User: The target is a Cupin 2 conserved barrel domain-containing protein: MRAAGSGAASEEAAKSMNVIDPARPATHALDAMIEAPDHHAVLLENGKVRVLDTRVEPGQRTPVHAHEWPAALYVLSWSDFVRYDMHGNVLVDSRTFPARPAVGSALWGGPIGPHHVENVGSEVLHILAVEIKE
The starting minibinder is: MPTRDDVRRAIRYLGAAAIQELTGSDEPPSDEQIDAFLRFLGLGDLDAFTDEQMDRIAARLAVAPPDEKFRQ

Backbone model:
Amino acid sequence: MRAAGSGAASEEAAKSMNVIDPARPATHALDAMIEAPDHHAVLLENGKVRVLDTRVEPGQRTPVHAHEWPAALYVLSWSDFVRYDMHGNVLVDSRTFPARPAVGSALWGGPIGPHHVENVGSEVLHILAVEIKE
Amino acid sequence: MPTRDDVRRAIRYLGAAAIQELTGSDEPPSDEQIDAFLRFLGLGDLDAFTDEQMDRIAARLAVAPPDEKFRQ
């Protein structure tokens, strides 16, 4: 088998990048879209990124799930949360942060193993996540 | 109604934050670095997005325009 057909690529087909760069599915058994689909919606996905609309309403606690990829996080609405590991130990309590992230700010999250999040505040925890599959 | 330019601005803002984290740099990236990174991710050309994809992202951004300076 041999690659060929270089001369016919007439368009600077950056447009075709999304067509020829299909979504690359997560491999983690507890991926957020498998275990926490009520809290995440995919807005756009290709082979390099998955853009998630992430929501946790006041008083909700997500199922245990994982994020295989790091993500840039855009704050749409902030509420205090507690993140637990799969054994119920507290990993993060946002009430201890030195400052409340402003709406419209960017944060960074690395990949996270199995955990769940509880919204302990009074607003929606609403974050747009751009997961980077590299 | 947010425009494609509003979406581009937000994506570039997030891209800049990601570059700083991935490289460990305290310096903001240049526009050229952001352009290259976004092209690599398939996010560099608005014409490559469908109107539906753009509308879904723009609807979120209408609530929360980018803040110029935030992290921890």
What is the site like?

Model: It is mostly a surface of beta strands, carrying nonpolar and aromatic target residues such as Leu43, Leu44, Val49, Tyr74 and Trp108, along with charged Asp53 and adjoining loops. All structures and outcomes here are computed, with no experimental confirmation.

User: Does the binder bind the target better with A10L and F70M?

Model: Yes, far better in the prediction, and this mutant becomes the incumbent, the design that further replacements build on. The start has no reliable placement, but now binder Leu10 rests against target Tyr74, while binder Met70 makes no lasting contact. Leucine's larger nonpolar surface is the likelier cause, though the replacements come together.

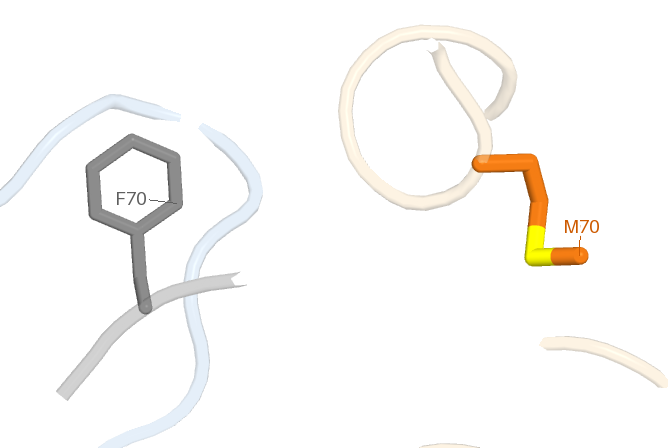
F70M, with the old binder laid onto the new pose, has its old side chain gray and its new one orange, while target residues, otherwise blue, are too distant to draw. Dashes in these pictures mark polar contacts in a single prediction; the discussion ignores those that don't recur across predictions.

User: Is it correct to say that the L14V, P66D mutant outperforms the incumbent?

Model: No, it is predicted to do far worse. Binder Leu14 lies against target Ala72 and Tyr74, and binder Pro66 grazes that tyrosine; the mutant cannot be placed confidently. Shorter valine may underfill the patch, but the aspartate could also contribute.

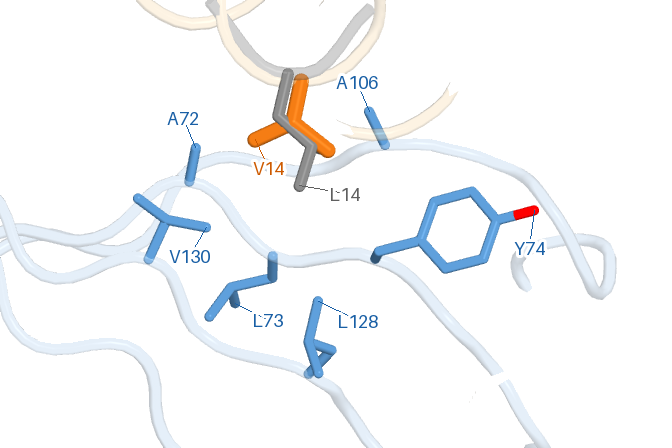
L14V is shown with target Ala72, Tyr74, Ala106 and Val130.

User: Is I11F harmful or helpful?

Model: Helpful, the prediction suggests, and it is kept. Binder Ile11 has no consistent partner, whereas Phe11 reaches target Val51 and Val130, probably because the ring spans a gap. Binder Leu10 also gains target Leu128, and binder Tyr13 hydrogen-bonds to the backbone of target Gly104.

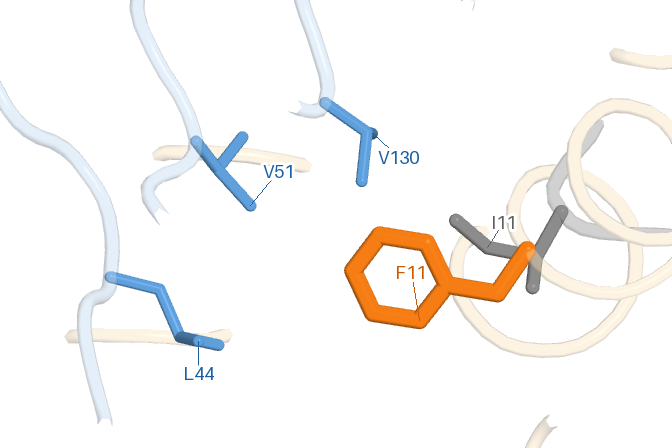
I11F is shown with target Leu44, Val51 and Val130.

User: Would A17V with L41Y likely compromise the binder's hold?

Model: Unlikely; the modelled hold tightens, and both carry forward. Binder Tyr41 keeps leucine's backbone hydrogen bond to target Asn46 and contact with Val49, and adds target Lys48 and Ile132. Binder Val17 only brushes target Ala106, as alanine does, plus Leu107 and Trp108. The broader ring plausibly matters more, although binder Phe11 loses target Val130 and binder Tyr13 its bond to target Gly104.

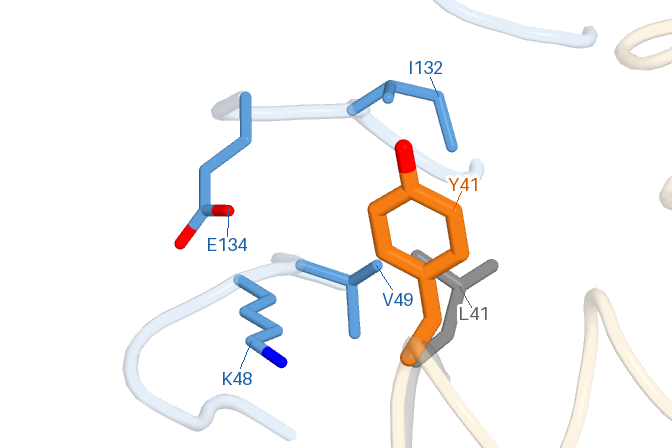
L41Y is shown with target Lys48, Val49, Ile132 and Glu134, the old binder laid onto the new pose.

User: Can you tell me whether combining L10V, R56V and L61I improves or worsens binding?

Model: It worsens predicted binding, so the incumbent stays. Binder Val10 keeps target Tyr74 but loses Leu128. Binder Val56 still meets target Leu43 but lacks arginine's hydrogen bond to the target Val42 backbone, and binder Ile61 only skims the tyrosine that Leu61 presses against. Each loss could contribute.

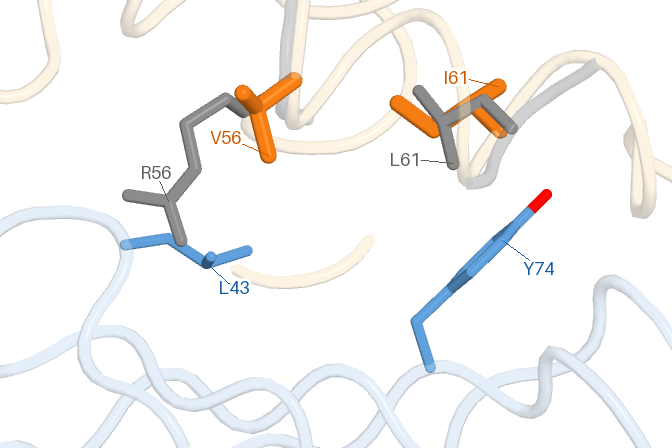
R56V and L61I are shown with target Leu43 and Tyr74, the old binder laid onto the new pose.

User: Would A64I, K69R and M70F strengthen the binder's grip?

Model: Yes, the computed grip strengthens, making this the incumbent. Binder Ile64 trades alanine's backbone hydrogen bond to target Tyr74 for wider packing across target Tyr74, Leu76 and Val103. Binder Phe70, the starting residue restored, meets that tyrosine and forms a backbone hydrogen bond with target Gly104, which methionine merely rests against. Binder Arg69 makes only glancing contact. Binder Tyr13, Tyr41 and Arg71 gain hydrogen bonds to the target backbone, so no single replacement can claim the credit.

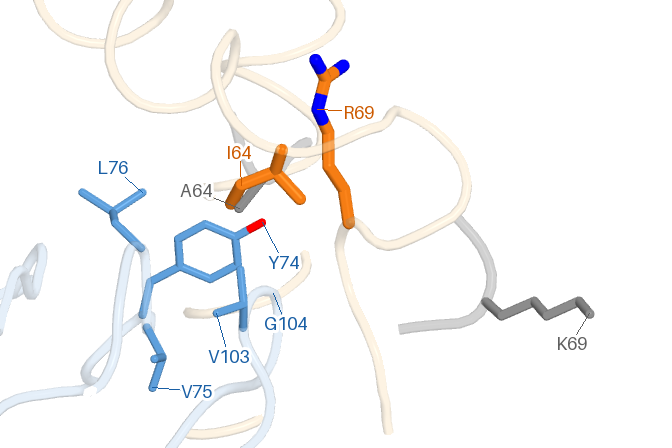
A64I and K69R are shown with target Tyr74, Leu76, Val103 and Gly104.

User: Does the binder bind better with L43I?

Model: No, predicted binding is about the same, and it is not kept. Binder Leu43 sits against target Val49, while isoleucine lightly touches target Leu44, Asn46, Val49 and Val130. Several faint contacts may balance a firmer one.

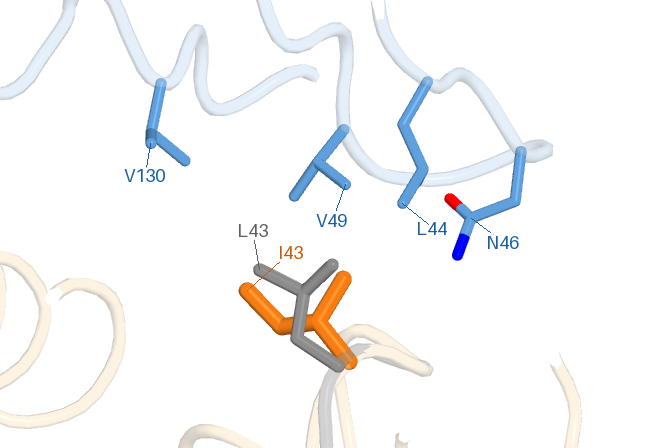
L43I is shown with target Leu44, Asn46, Val49 and Val130.

User: Is it correct that the L22M, G42N mutant outperforms the incumbent?

Model: No, the two are on par in the prediction. Binder Met22 retains target Trp108 and adds Ile132. Binder Asn42 hydrogen-bonds to target Asp21, where glycine only grazes target Asn46. Binder Met54 loses target Leu44, perhaps offsetting these gains.

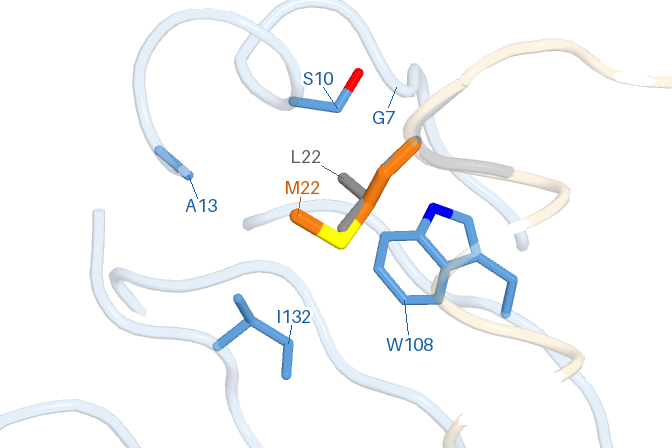
L22M is shown with target residues including Trp108 and Ile132, the old binder laid onto the new pose.

User: Is the combination of Y13A, L14I and Y41L harmful or helpful?

Model: Harmful, by the prediction. Binder Tyr13 covers target Tyr74, Ser105 and Ala106 and hydrogen-bonds to the nearby backbone; alanine keeps almost none of this. Binder Ile14 exchanges target Tyr74 for Val130, and binder Leu41 gives up target Lys48, Ile132 and Glu134. Any of the three could be responsible.

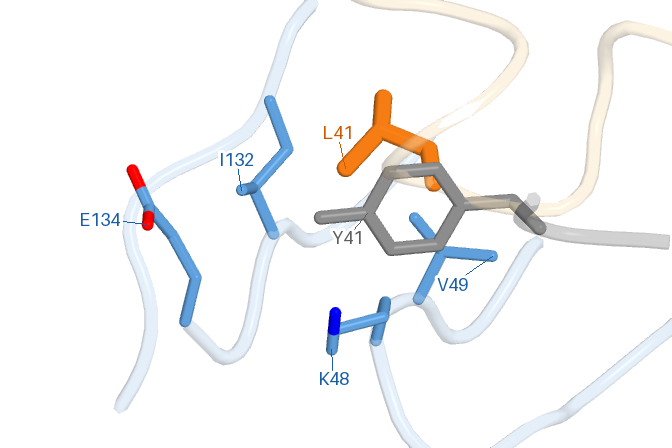
Y41L is shown with target Lys48, Val49, Ile132 and Glu134.

User: Would F70T likely compromise the hold?

Model: Yes, the hold is expected to weaken. Binder Phe70 leans on target Tyr74 and pairs its backbone with target Gly104, whereas threonine finds no stable contact. Binder Tyr13 also loses its bond to that glycine, suggesting that the ring helps seat this whole region.

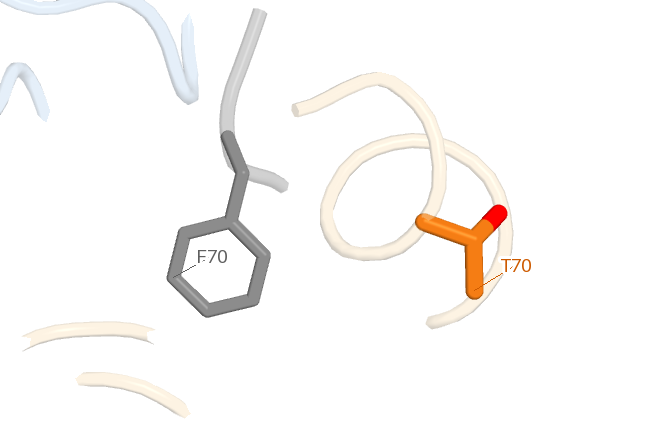
F70T is shown with the old binder laid onto the new pose and no target residue near enough to draw.

User: Can you tell me whether R60W improves or worsens binding?

Model: Neither; the prediction looks neutral. Binder Arg60, on the third helix, lies across target Leu43 and Leu76 and forms a salt bridge with target Asp53. Tryptophan loses the charge pairing but adds target His126 and Leu128, so extra packing may compensate.

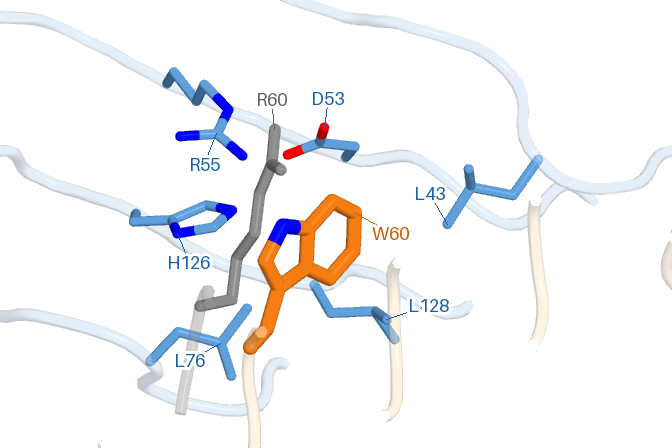
R60W is shown with target Leu43, Asp53, Leu76, His126 and Leu128.

User: Would L14E with Y41L strengthen the grip?

Model: No, the modelled grip is far weaker, with no dependable placement. Y41L removes the binder ring that reaches target Ile132, but the earlier mutant containing it still docks. Suspicion therefore falls on binder Glu14, which would bury a charge beside target Ala72 and Tyr74.

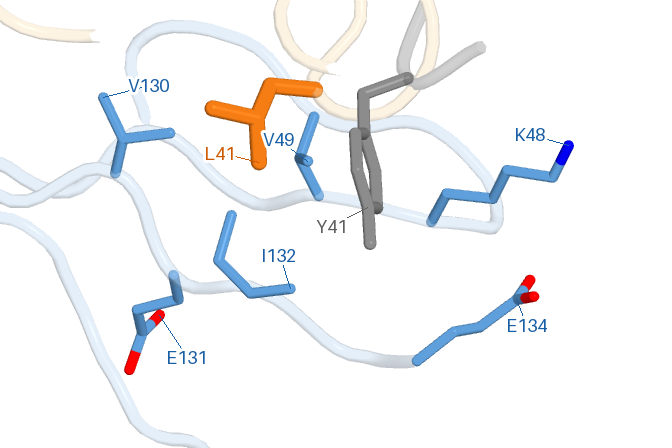
Y41L is shown with target Lys48, Val49, Ile132 and Glu134, the mutant laid onto the incumbent's pose.

User: Does the binder bind better with L10I, L14K and L61K?

Model: No, predicted binding is far worse, and no convincing complex forms. All three binder leucines surround target Tyr74. Two lysines probably suit that nonpolar cluster poorly, though their effects cannot be separated from the isoleucine's.

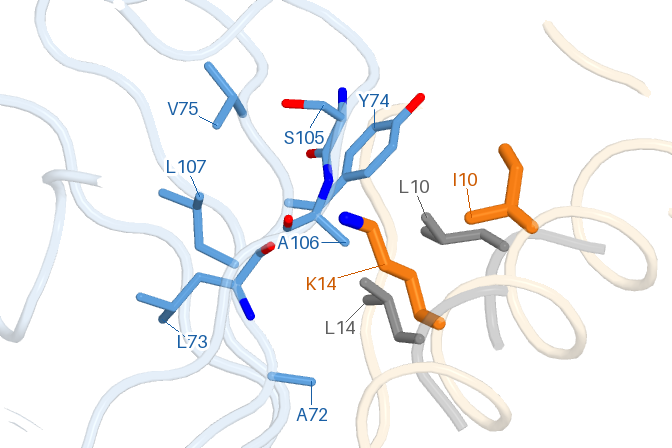
L14K and L10I are shown with target Ala72, Tyr74 and Ala106, the mutant laid onto the incumbent's pose.

User: Is it correct to say that E68N outperforms the incumbent?

Model: No, computed performance is on par. Glutamate and asparagine at this binder loop position both just skim target Val103 and Gly104, so the charge seems to contribute little.

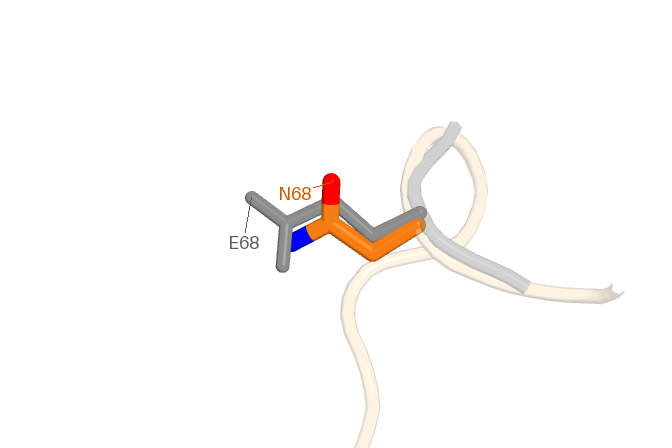
E68N is shown with no target residue near enough to draw.

User: Is F49V with L61H harmful or helpful?

Model: Very harmful, according to the prediction. Binder Val49 keeps phenylalanine's partner, target Leu44, but binder His61 loses target Tyr74. The binder shifts, and its Leu10, Val17 and Tyr41 each lose an interaction. The more polar histidine is the likelier cause, though it is not tested alone.

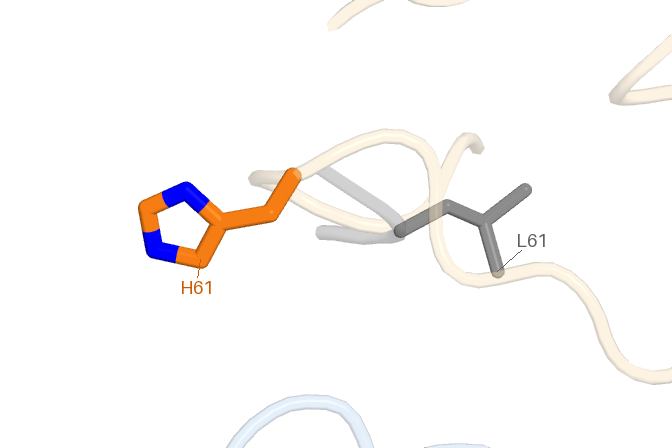
L61H is shown with the old binder laid onto the new pose and no target residue near enough to draw.

User: Would E68K likely compromise the hold?

Model: Unlikely; the expected hold stays the same. Binder Lys68 brushes target Val103 and Gly104 just as glutamate does. Some packing rearranges elsewhere, but tolerance of either charge fits a peripheral position.

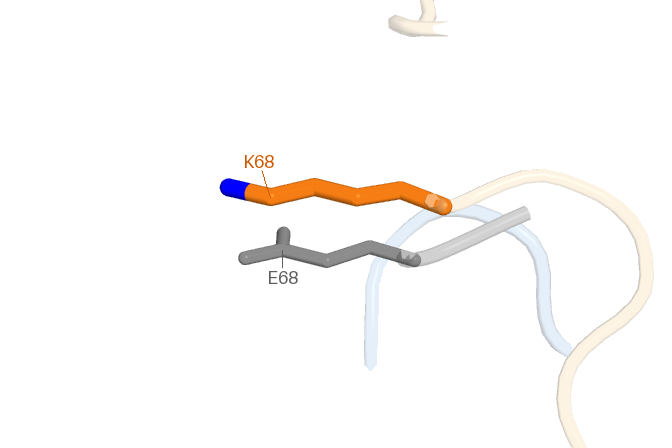
E68K is shown with no target residue near enough to draw.

User: Can you tell me whether A18W, Q53I and F70Y together improve or worsen binding?

Model: They greatly worsen predicted binding. Binder Ala18 meets only target Trp108; tryptophan adds target Val49, Val130 and Ile132, but the binder shifts, and its Leu10, Phe11 and Val17 lose contacts. Binder Ile53 retains target Leu44, while binder Tyr70 keeps the backbone bond but loses target Tyr74. Tryptophan's bulk may displace the first helix, though the new tyrosine could share the blame.

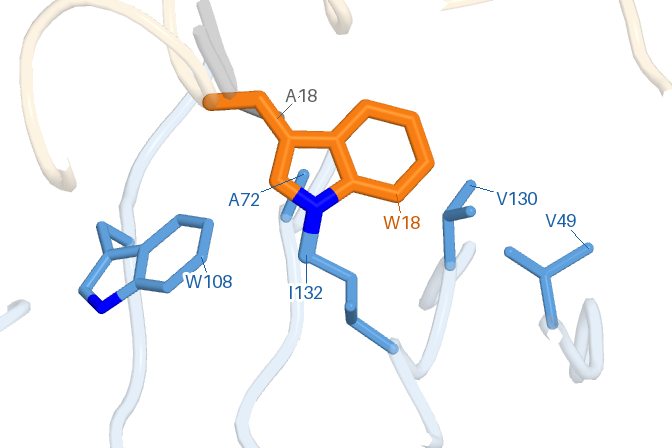
A18W is shown with target Val49, Ala72, Trp108, Val130 and Ile132.

User: Would Q53M with R60H strengthen the grip?

Model: No, modelled binding stays roughly where it is. Binder Met53 touches target Leu44 as glutamine does. Binder His60 replaces the salt bridge to target Asp53 with a hydrogen bond and adds target Leu128, apparently an even trade.

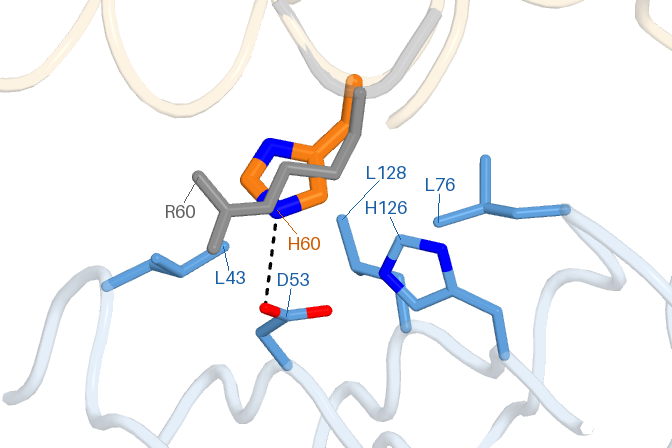
R60H is shown with target Leu43, Asp53, Leu76, His126 and Leu128.

User: Does the binder bind better with L14I and Y41L?

Model: No, worse in the prediction. Binder Ile14 again swaps target Tyr74 for Val130, and binder Leu41 loses target Ile132 and the hydrogen bond to the target Glu134 backbone. The pair thus appears costly even with binder Tyr13 intact.

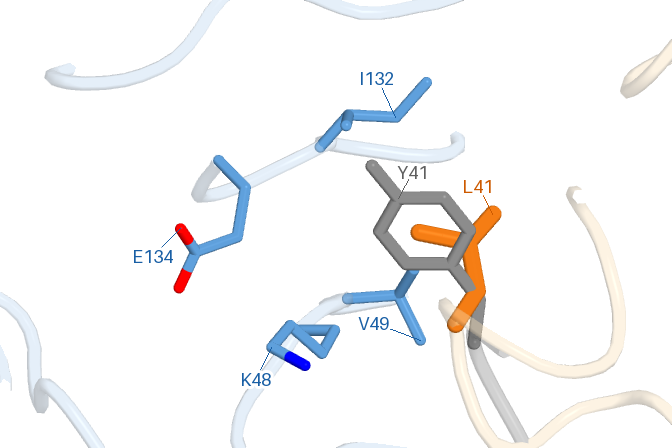
Y41L is shown with target Lys48, Val49, Ile132 and Glu134.

User: Which design is best overall?

Model: The incumbent carrying A10L, I11F, A17V, L41Y, A64I and K69R, with binder Phe70 as at the start. It is predicted to bind far better than the starting design, with a confidently modelled interface: MPTRDDVRRLFRYLGAVAIQELTGSDEPPSDEQIDAFLRFYGLGDLDAFTDEQMDRIAARLAVIPPDERFRQ

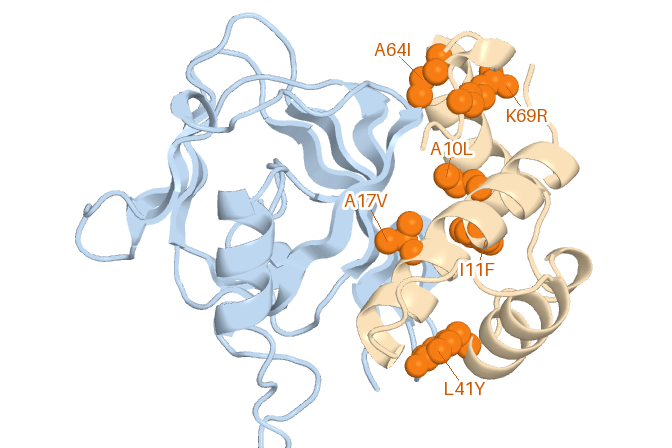
The whole complex shows the target in pale blue, the binder in pale orange and side chains that differ from the start as orange spheres.

User: What does this target want from a binder?

Model: The predictions favor nonpolar and aromatic side chains around target Tyr74, supplied by binder Leu10, Tyr13, Leu14, Leu61, Ile64 and Phe70. They also favor binder Phe11 reaching target Leu44 and Val51, and binder Tyr41 spanning target Lys48, Val49 and Ile132. Compact binder Val17 and Ala18 sit against target Trp108, while hydrogen bonds tie the binder's tail to the target backbone at Val103 and Gly104.

Binder position 60 accepts arginine, histidine or tryptophan, and position 68 either charge. The predictions disfavor threonine at binder position 70, and mutants with charged or polar residues at 14 or 61, beta-branched ones at 10, 14 or 61, or great bulk at 18, although those come only in combinations. Additional contacts do not by themselves improve predicted binding, especially when existing ones are lost.